The target is the putative Plasmodium variant antigen protein Cir/Yir/Bir from Plasmodium berghei; the sequence shown may be one domain of it.

Target sequence: MDINISHMSKFYKLLKLLCDMDTSYNNENSSQALEHAKAFADEYQKLLNDDNNIDNSSYNKVLLVLSNYYNNFEKGRSYNGTSINLSP

Starting nanobody, numbered sequentially along the chain: QVQLVESGGGLVQPGGSLRLSCAASGFTFSNHRMSWVRQAPGEGFEWVSSISRRGRTGDGDSAKGRFTTSRDDAKNTLYLQMSNLQPEDTGVYYCATELTDSRGLLRLSWGQGTQVTVSS

Every structure and every binding outcome described here was computed, not measured in the laboratory.

The first step combined three mutations in the nanobody: Ser52 to Asp and Thr57 to Val in CDR2, and Glu98 to Asp in CDR3. Predicted affinity stayed about the same, so the parent sequence was kept. Asp52 gained a contact with the target's Ile54, while residue 57 touched Ile54 and Asp55 only lightly before and after. Glu98 had lain against Tyr44 and Leu48 and hydrogen-bonded to Ser67. Asp98 kept Tyr44 and Ser67, adding hydrogen bonds to Tyr44 and, through its backbone, to Gln45, but lost Leu48. Its shorter side chain probably traded reach for polar contacts.

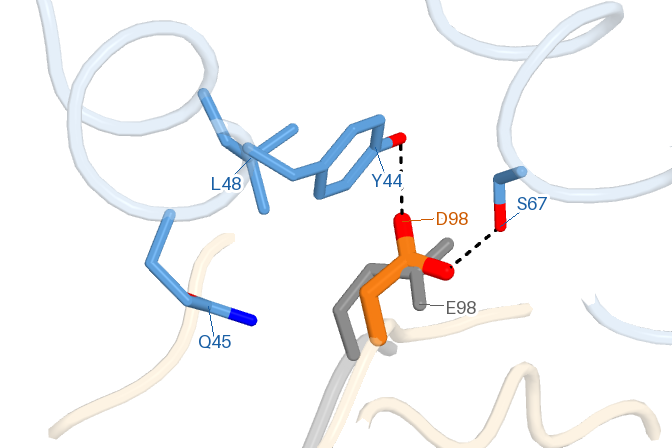
Close-up of Glu98 to Asp with target residues Tyr44, Gln45, Leu48 and Ser67; the old side chain is gray, the new one orange and the target's residues blue. These views use one predicted model apiece and draw its polar contacts as dashes; the text follows the consensus of the predictions, so the two can differ.

The next step made one mutation, Leu106 to Met in CDR3. It was predicted to bind about as tightly as the parent sequence, which did not change. Leu106 sat among the target's Phe40, Ala41, Tyr44 and Tyr70, with a backbone hydrogen bond to Tyr70. Met106 preserved all of this and also reached Ser67. One flexible, greasy side chain had replaced another, which may be why little changed.

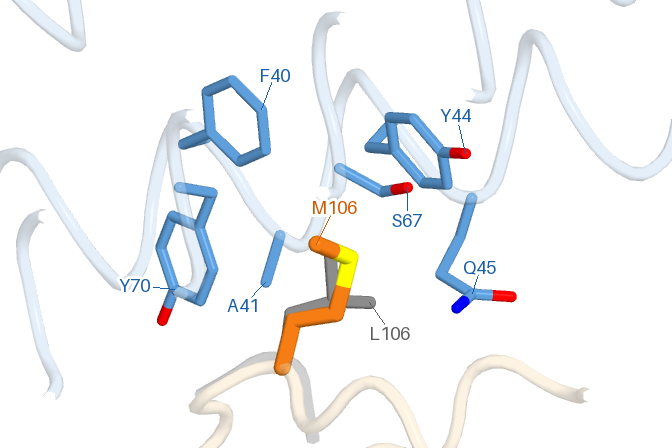
Close-up of Leu106 to Met with target residues Phe40, Ala41, Tyr44, Gln45, Ser67 and Tyr70.

Gly58 to His in CDR2 was then paired with Glu98 to Lys in CDR3. No real change in affinity was expected, and the parent sequence stood. His58 made firmer contact with Ile54 and Asp55, which Gly58 had only grazed. Lys98 still met Tyr44, Leu48 and Ser67, despite its reversed charge, and added hydrogen bonds to Tyr44 and, from its backbone, Gln45. The whole binder shifted, however: Trp47 lost Ser57 and Asn60, and Asp61 lost its salt bridge with the target's Lys61, while Arg33 and Arg53 gained hydrogen bonds at Asn49. These gains and losses may have offset one another.

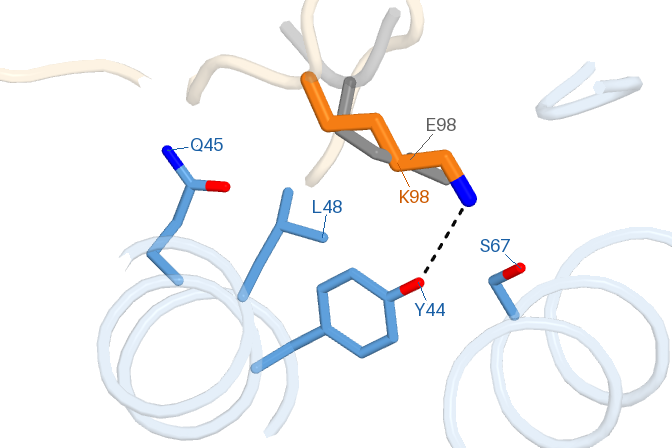
Close-up of Glu98 to Lys with target residues Tyr44, Gln45, Leu48 and Ser67.

A single mutation followed in CDR1, Arg33 to Ala. This variant was predicted to bind more weakly and was not carried forward. Arg33 had rested against Leu48, and its side chain had hydrogen-bonded to the backbone of Leu48 and to Asn60. With Ala33 the model gave no reliable placement of the binder. Alanine is small and has no polar group in its side chain, so it probably could not replace those contacts.

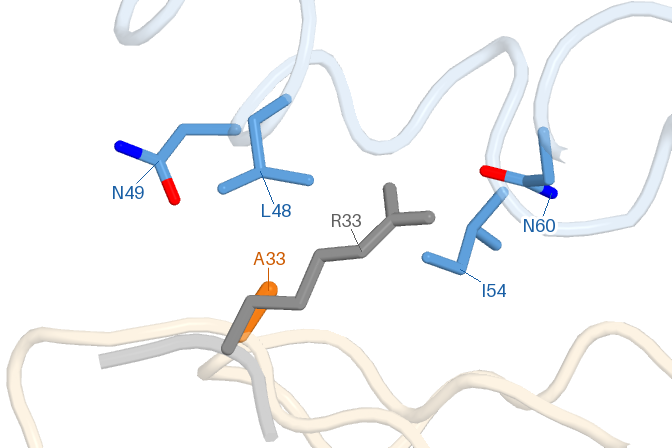
Close-up of Arg33 to Ala with target residues Leu48, Asn49, Ile54 and Asn60.

The same position was tested again with Arg33 to His. Predicted affinity was essentially level with that of the parent sequence, which remained in place. His33 gave up the hydrogen bonds to Leu48 and Asn60 but lay against both Leu48 and Ile54. Nearby, Ser52 gained a hydrogen bond to Asp51, and Arg56 a contact with it. The aromatic ring's contact with two greasy residues may have made up for the lost hydrogen bonds.

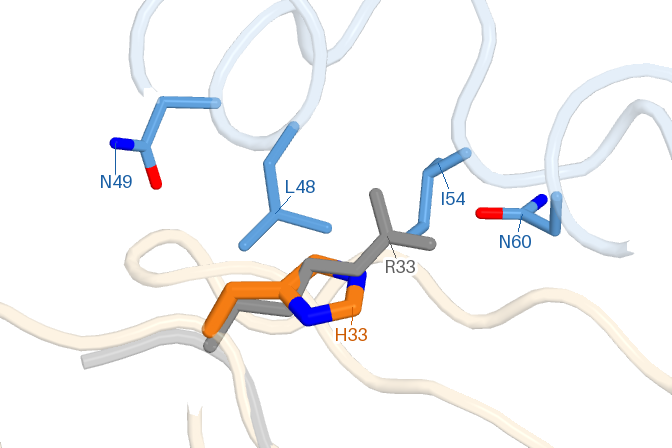
Close-up of Arg33 to His with target residues Leu48, Asn49, Ile54 and Asn60.

In CDR3, Arg103 was changed to Tyr. The mutation was expected to leave affinity about where it was, and the parent sequence was retained. Arg103 had made only slight contact with the target's Lys38; Tyr103 instead lay against Thr82, and neighboring Leu105 picked up Ile84. These extra contacts brought no predicted gain, and the contacts alone do not say why.

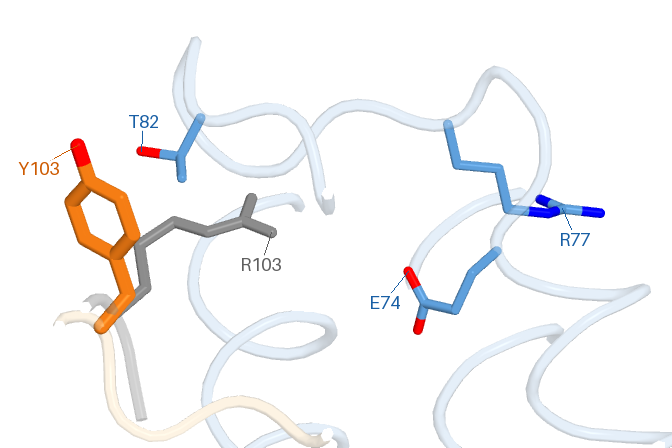
Close-up of Arg103 to Tyr with target residues Glu74, Arg77 and Thr82.

Two CDR3 mutations came next, Glu98 to Met and Thr100 to Arg. Together they were predicted to bind more tightly, and the pair entered the parent sequence. Met98 lost the hydrogen bond to Ser67 but kept its contacts with Tyr44 and Leu48. Thr100 had only brushed Gln45, whereas Arg100 lay against Ala41, formed a salt bridge with Asp42 and hydrogen-bonded to Gln45. The new pairing of opposite charges probably helped, although this step could not separate the two mutations.

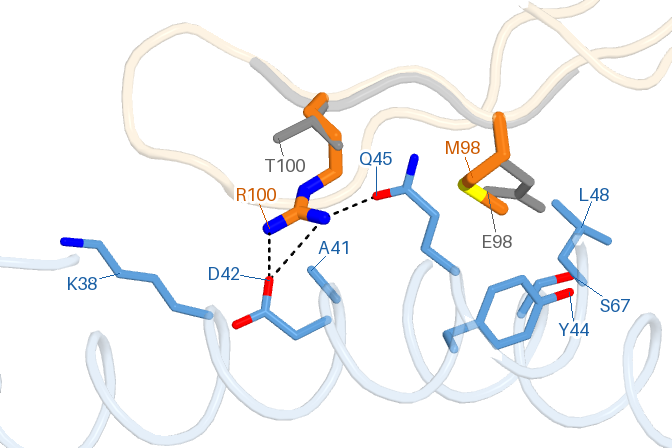
Close-up of Glu98 to Met and Thr100 to Arg with target residues Lys38, Ala41, Asp42, Tyr44, Gln45, Leu48 and Ser67.

Asp59 to Thr, at the end of CDR2, was made alone. It was predicted to bind more tightly than the parent sequence and was carried forward. Asp59 had no lasting contact with the target; Thr59 formed a backbone hydrogen bond to Asp55. The binder's Lys64 also gained a salt bridge with Asp55, while Arg56 lost Ile54 and Asp61 lost Lys61. Removing a negative charge close to the target's acidic Asp55 probably eased repulsion there.

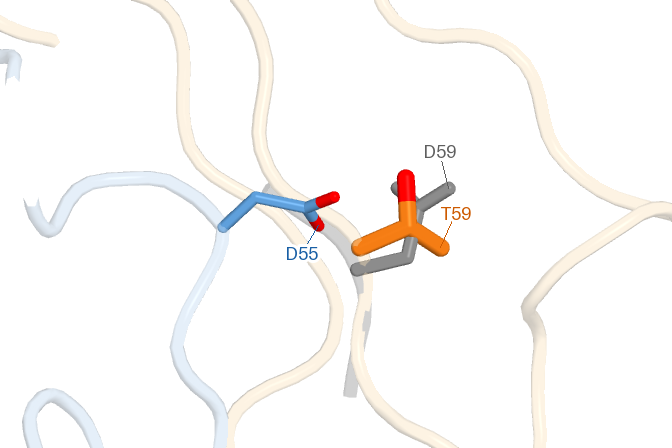
Close-up of Asp59 to Thr with target residue Asp55.

Arg33 to Lys, Gly58 to Tyr and Leu106 to Ile were then tried together. Predicted affinity decreased greatly, and the parent sequence was unchanged. Before the step, Arg33 held Leu48 and Asn60, Gly58 touched Ile54 and Asp55 lightly, and Leu106 filled the space among Phe40, Ala41, Tyr44 and Tyr70. Afterward no dependable placement was found for any of the three. With no contacts to compare, the loss cannot be assigned to one mutation.

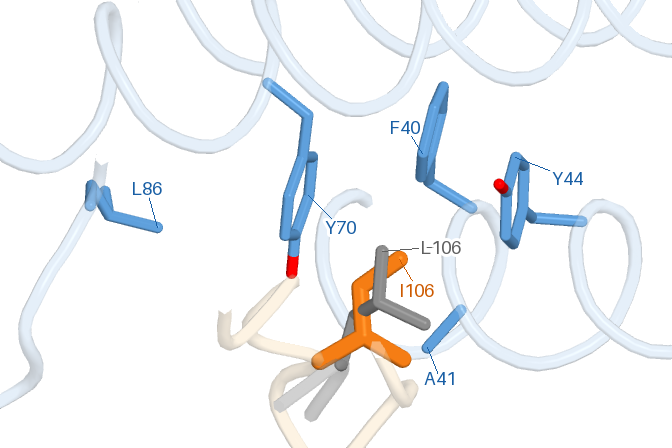
Close-up of Leu106 to Ile with target residues Phe40, Ala41, Tyr44, Tyr70 and Leu86.

A related trio changed the same positions: Arg33 to Gln, Gly58 to Lys and Leu106 to Ile. It too was expected to reduce affinity sharply, and it was set aside. The contacts at stake were those of the previous step, and again the model did not settle on a trustworthy arrangement. Gln33 lacks arginine's positive charge and Lys58 adds one beside Asp55, but neither fact explains the result by itself.

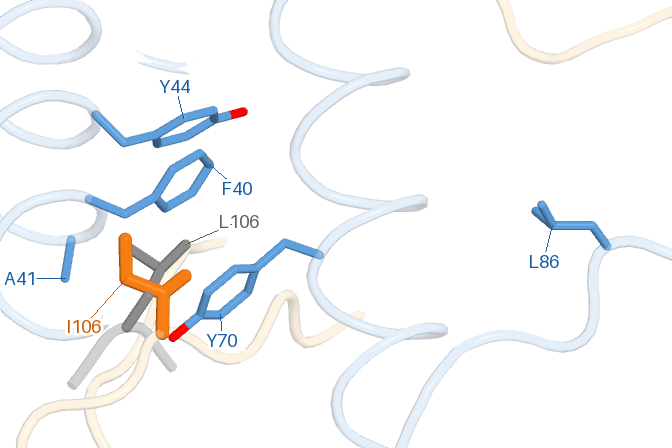
Close-up of Leu106 to Ile, from the set with Arg33 to Gln and Gly58 to Lys, with target residues Phe40, Ala41, Tyr44, Tyr70 and Leu86.

Arg100 to Lys tested a different positive charge in CDR3. The variant was predicted to bind more weakly, so Arg100 stayed in the parent sequence. Lys100 still met Ala41, Asp42 and Gln45, salt bridge included, though Met98 lost its contact with Gln45. The listed contacts are too similar to explain the drop; charge alone was evidently not enough in the prediction.

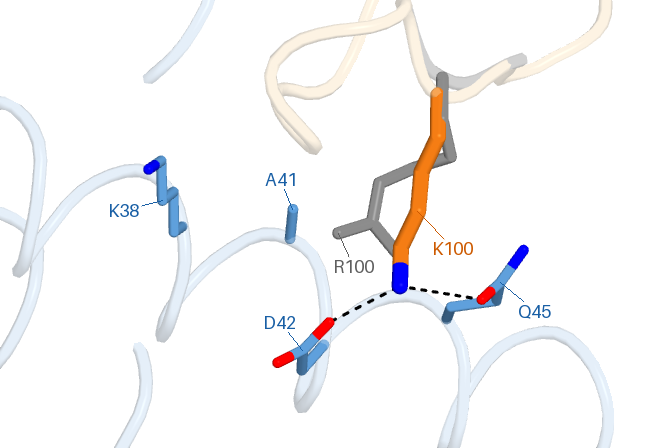
Close-up of Arg100 to Lys with target residues Lys38, Ala41, Asp42 and Gln45.

Another triple step joined Arg33 to His in CDR1 with Arg107 to Lys and Leu108 to Asn in CDR3. It was predicted to bind more tightly, and all three mutations became part of the parent sequence. His33 exchanged the hydrogen bonds to Leu48 and Asn60 for contact with Leu48 and Ile54. Arg107 had grazed Leu86 and Ser87, and Lys107 had no steady contact. Leu108 had lain against Ser67; Asn108 met Asn71 and hydrogen-bonded to it. That match of polar groups may have contributed, but the gain belongs to the set.

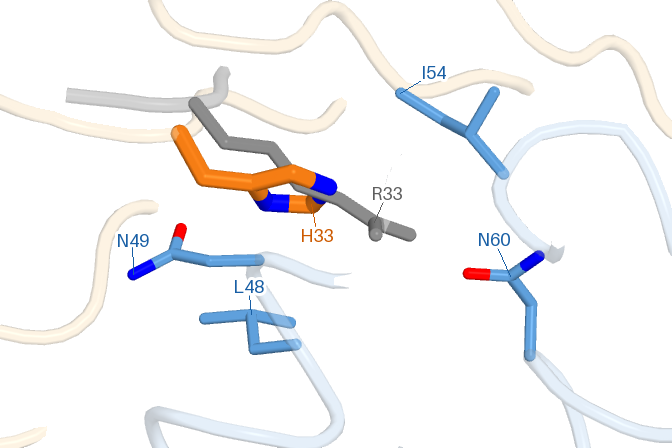
Close-up of Arg33 to His with target residues Leu48, Asn49, Ile54 and Asn60.

Leu105 to Tyr and Leu106 to Ile were introduced side by side in CDR3. Affinity was predicted to hold steady, and the parent sequence kept both leucines. Tyr105 retained Leu34, Ala37 and Lys38 and added Ile84, while Ile106 touched the same four residues as Leu106. Both replacements could still cover greasy surface, which probably accounts for the tolerance.

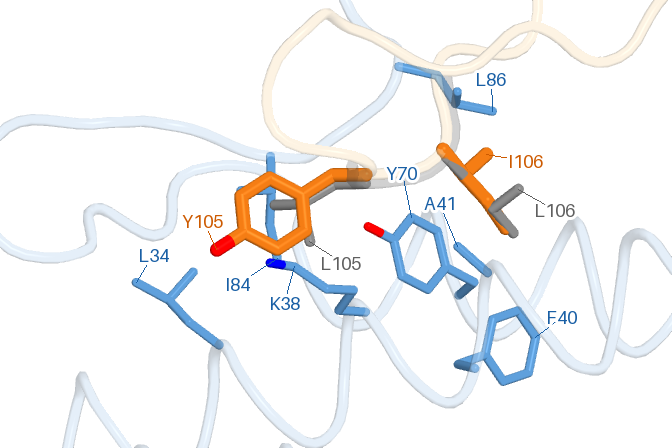
Close-up of Leu105 to Tyr and Leu106 to Ile with target residues Leu34, Lys38, Phe40, Ala41, Tyr70, Ile84 and Leu86.

Arg53 to His, in CDR2, was a single mutation. It was expected to make little difference to affinity, and the parent sequence did not change. Arg53 had touched Asn49 only slightly, and His53 had no lasting contact, so there was probably little to lose.

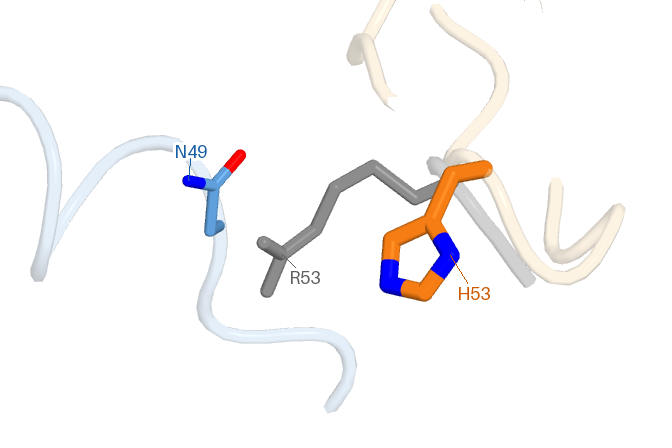
Close-up of Arg53 to His with target residue Asn49.

His33 to Tyr in CDR1 was combined with Arg100 to Thr and Arg103 to Tyr in CDR3. Predicted affinity decreased, and the parent sequence was retained. Tyr33 kept His33's contacts with Leu48 and Ile54, and residue 103 moved from Leu86 to Pro88. Thr100 held on to a hydrogen bond with Gln45 but lost Ala41 and the salt bridge with Asp42. Losing that charge pairing is a plausible cause, though the three mutations were not separated.

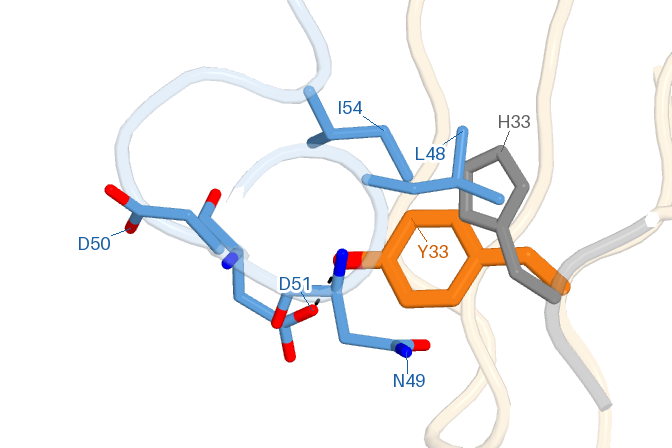
Close-up of His33 to Tyr with target residues Leu48, Asn49, Asp50, Asp51 and Ile54.

Three more mutations were made at once: Arg56 to Gln in CDR2, and Arg103 to Leu and Leu105 to Val in CDR3. The result was predicted to bind about equally well, and the parent sequence stood. Gln56 stayed against Asp51. Leu103 left Leu86 for Tyr79 and Thr82, and Val105 kept Ala37 but exchanged Leu34 and Lys38 for Tyr79 and Ile84. The new greasy contacts may have balanced those lost.

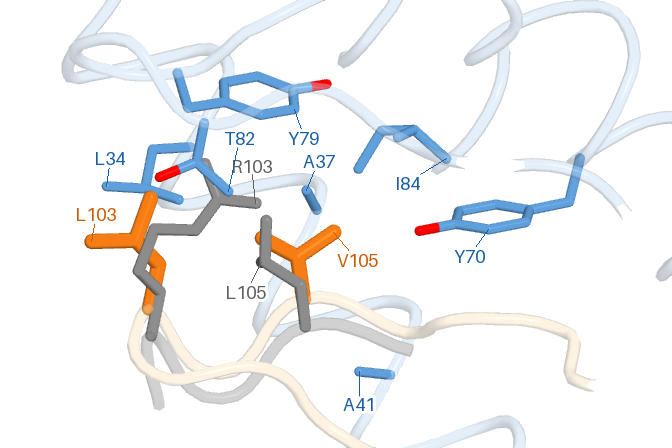
Close-up of Leu105 to Val and Arg103 to Leu with target residues Leu34, Ala37, Ala41, Tyr70, Tyr79, Thr82 and Ile84.

Gly58 to Ile in CDR2 was joined by Asp101 to Asn and Gly104 to Tyr in CDR3. This set was predicted to bind far more weakly, and none of it was adopted. Gly58 had lightly touched Ile54 and Asp55, Gly104 had done the same with Lys38 and Ala41, and Asp101 had no steady contact. The model no longer placed the binder reliably. Large side chains replacing two glycines may have been hard to fit, but the contacts cannot confirm it.

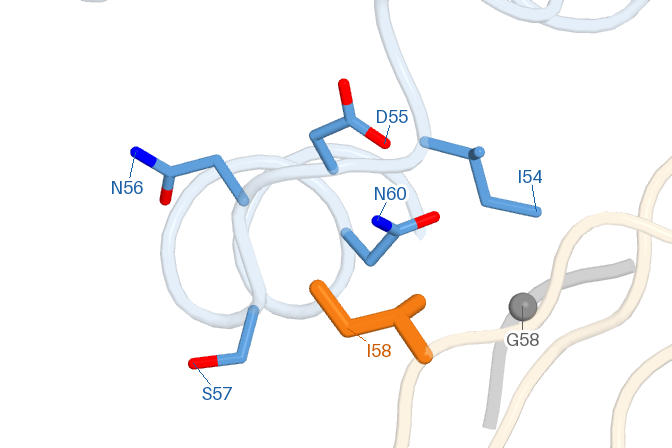
Close-up of Gly58 to Ile with target residues Ile54, Asp55, Asn56, Ser57 and Asn60.

The best design overall was therefore the parent sequence formed at the step that brought in His33, Lys107 and Asn108, which also carried Thr59, Met98 and Arg100. It was predicted to bind far more tightly than the starting nanobody, with moderate confidence in its modelled interface.

Best design: QVQLVESGGGLVQPGGSLRLSCAASGFTFSNHHMSWVRQAPGEGFEWVSSISRRGRTGTGDSAKGRFTTSRDDAKNTLYLQMSNLQPEDTGVYYCATMLRDSRGLLKNSWGQGTQVTVSS

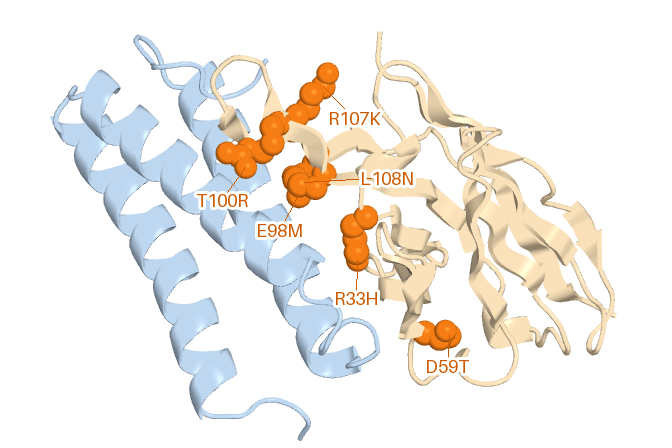
The whole final complex, with the target in pale blue, the binder in pale orange and the side chains that differ from the start as orange spheres.

For this target, the predictions favor a greasy CDR3 tip. Position 106 needs a hydrophobic side chain among Phe40, Ala41, Tyr44 and Tyr70: Leu and Met looked equivalent, and Ile was tolerated in one pairing, though it also appeared in two failed sets. Position 105 accepted Leu, Tyr or Val beside the target's Ala37.

Beside that patch, position 100 favors Arg, facing Asp42 and Gln45. Lys was predicted to be weaker even with the salt bridge intact, and Thr appeared in a weaker set. Position 98 is more permissive: Asp and Lys were tolerated in combinations, and Met came in with Arg100.

At position 33, a side chain able to cover Leu48 is favored. Arg and His were predicted to be about equal when compared directly, and Ala was weaker; Lys, Gln and Tyr occurred only in weaker sets. Near Asp55, Thr59 is preferred to an acidic Asp59. Asn108 suits the polar Asn71, although its own share of the gain is unknown.

Positions 53, 56 and 103 appear to offer little leverage. The main things to avoid are a small residue at 33, loss of Arg100 and, more tentatively, bulk at Gly58: His was tolerated there once, but Tyr, Lys and Ile each appeared in sets predicted to bind far more weakly.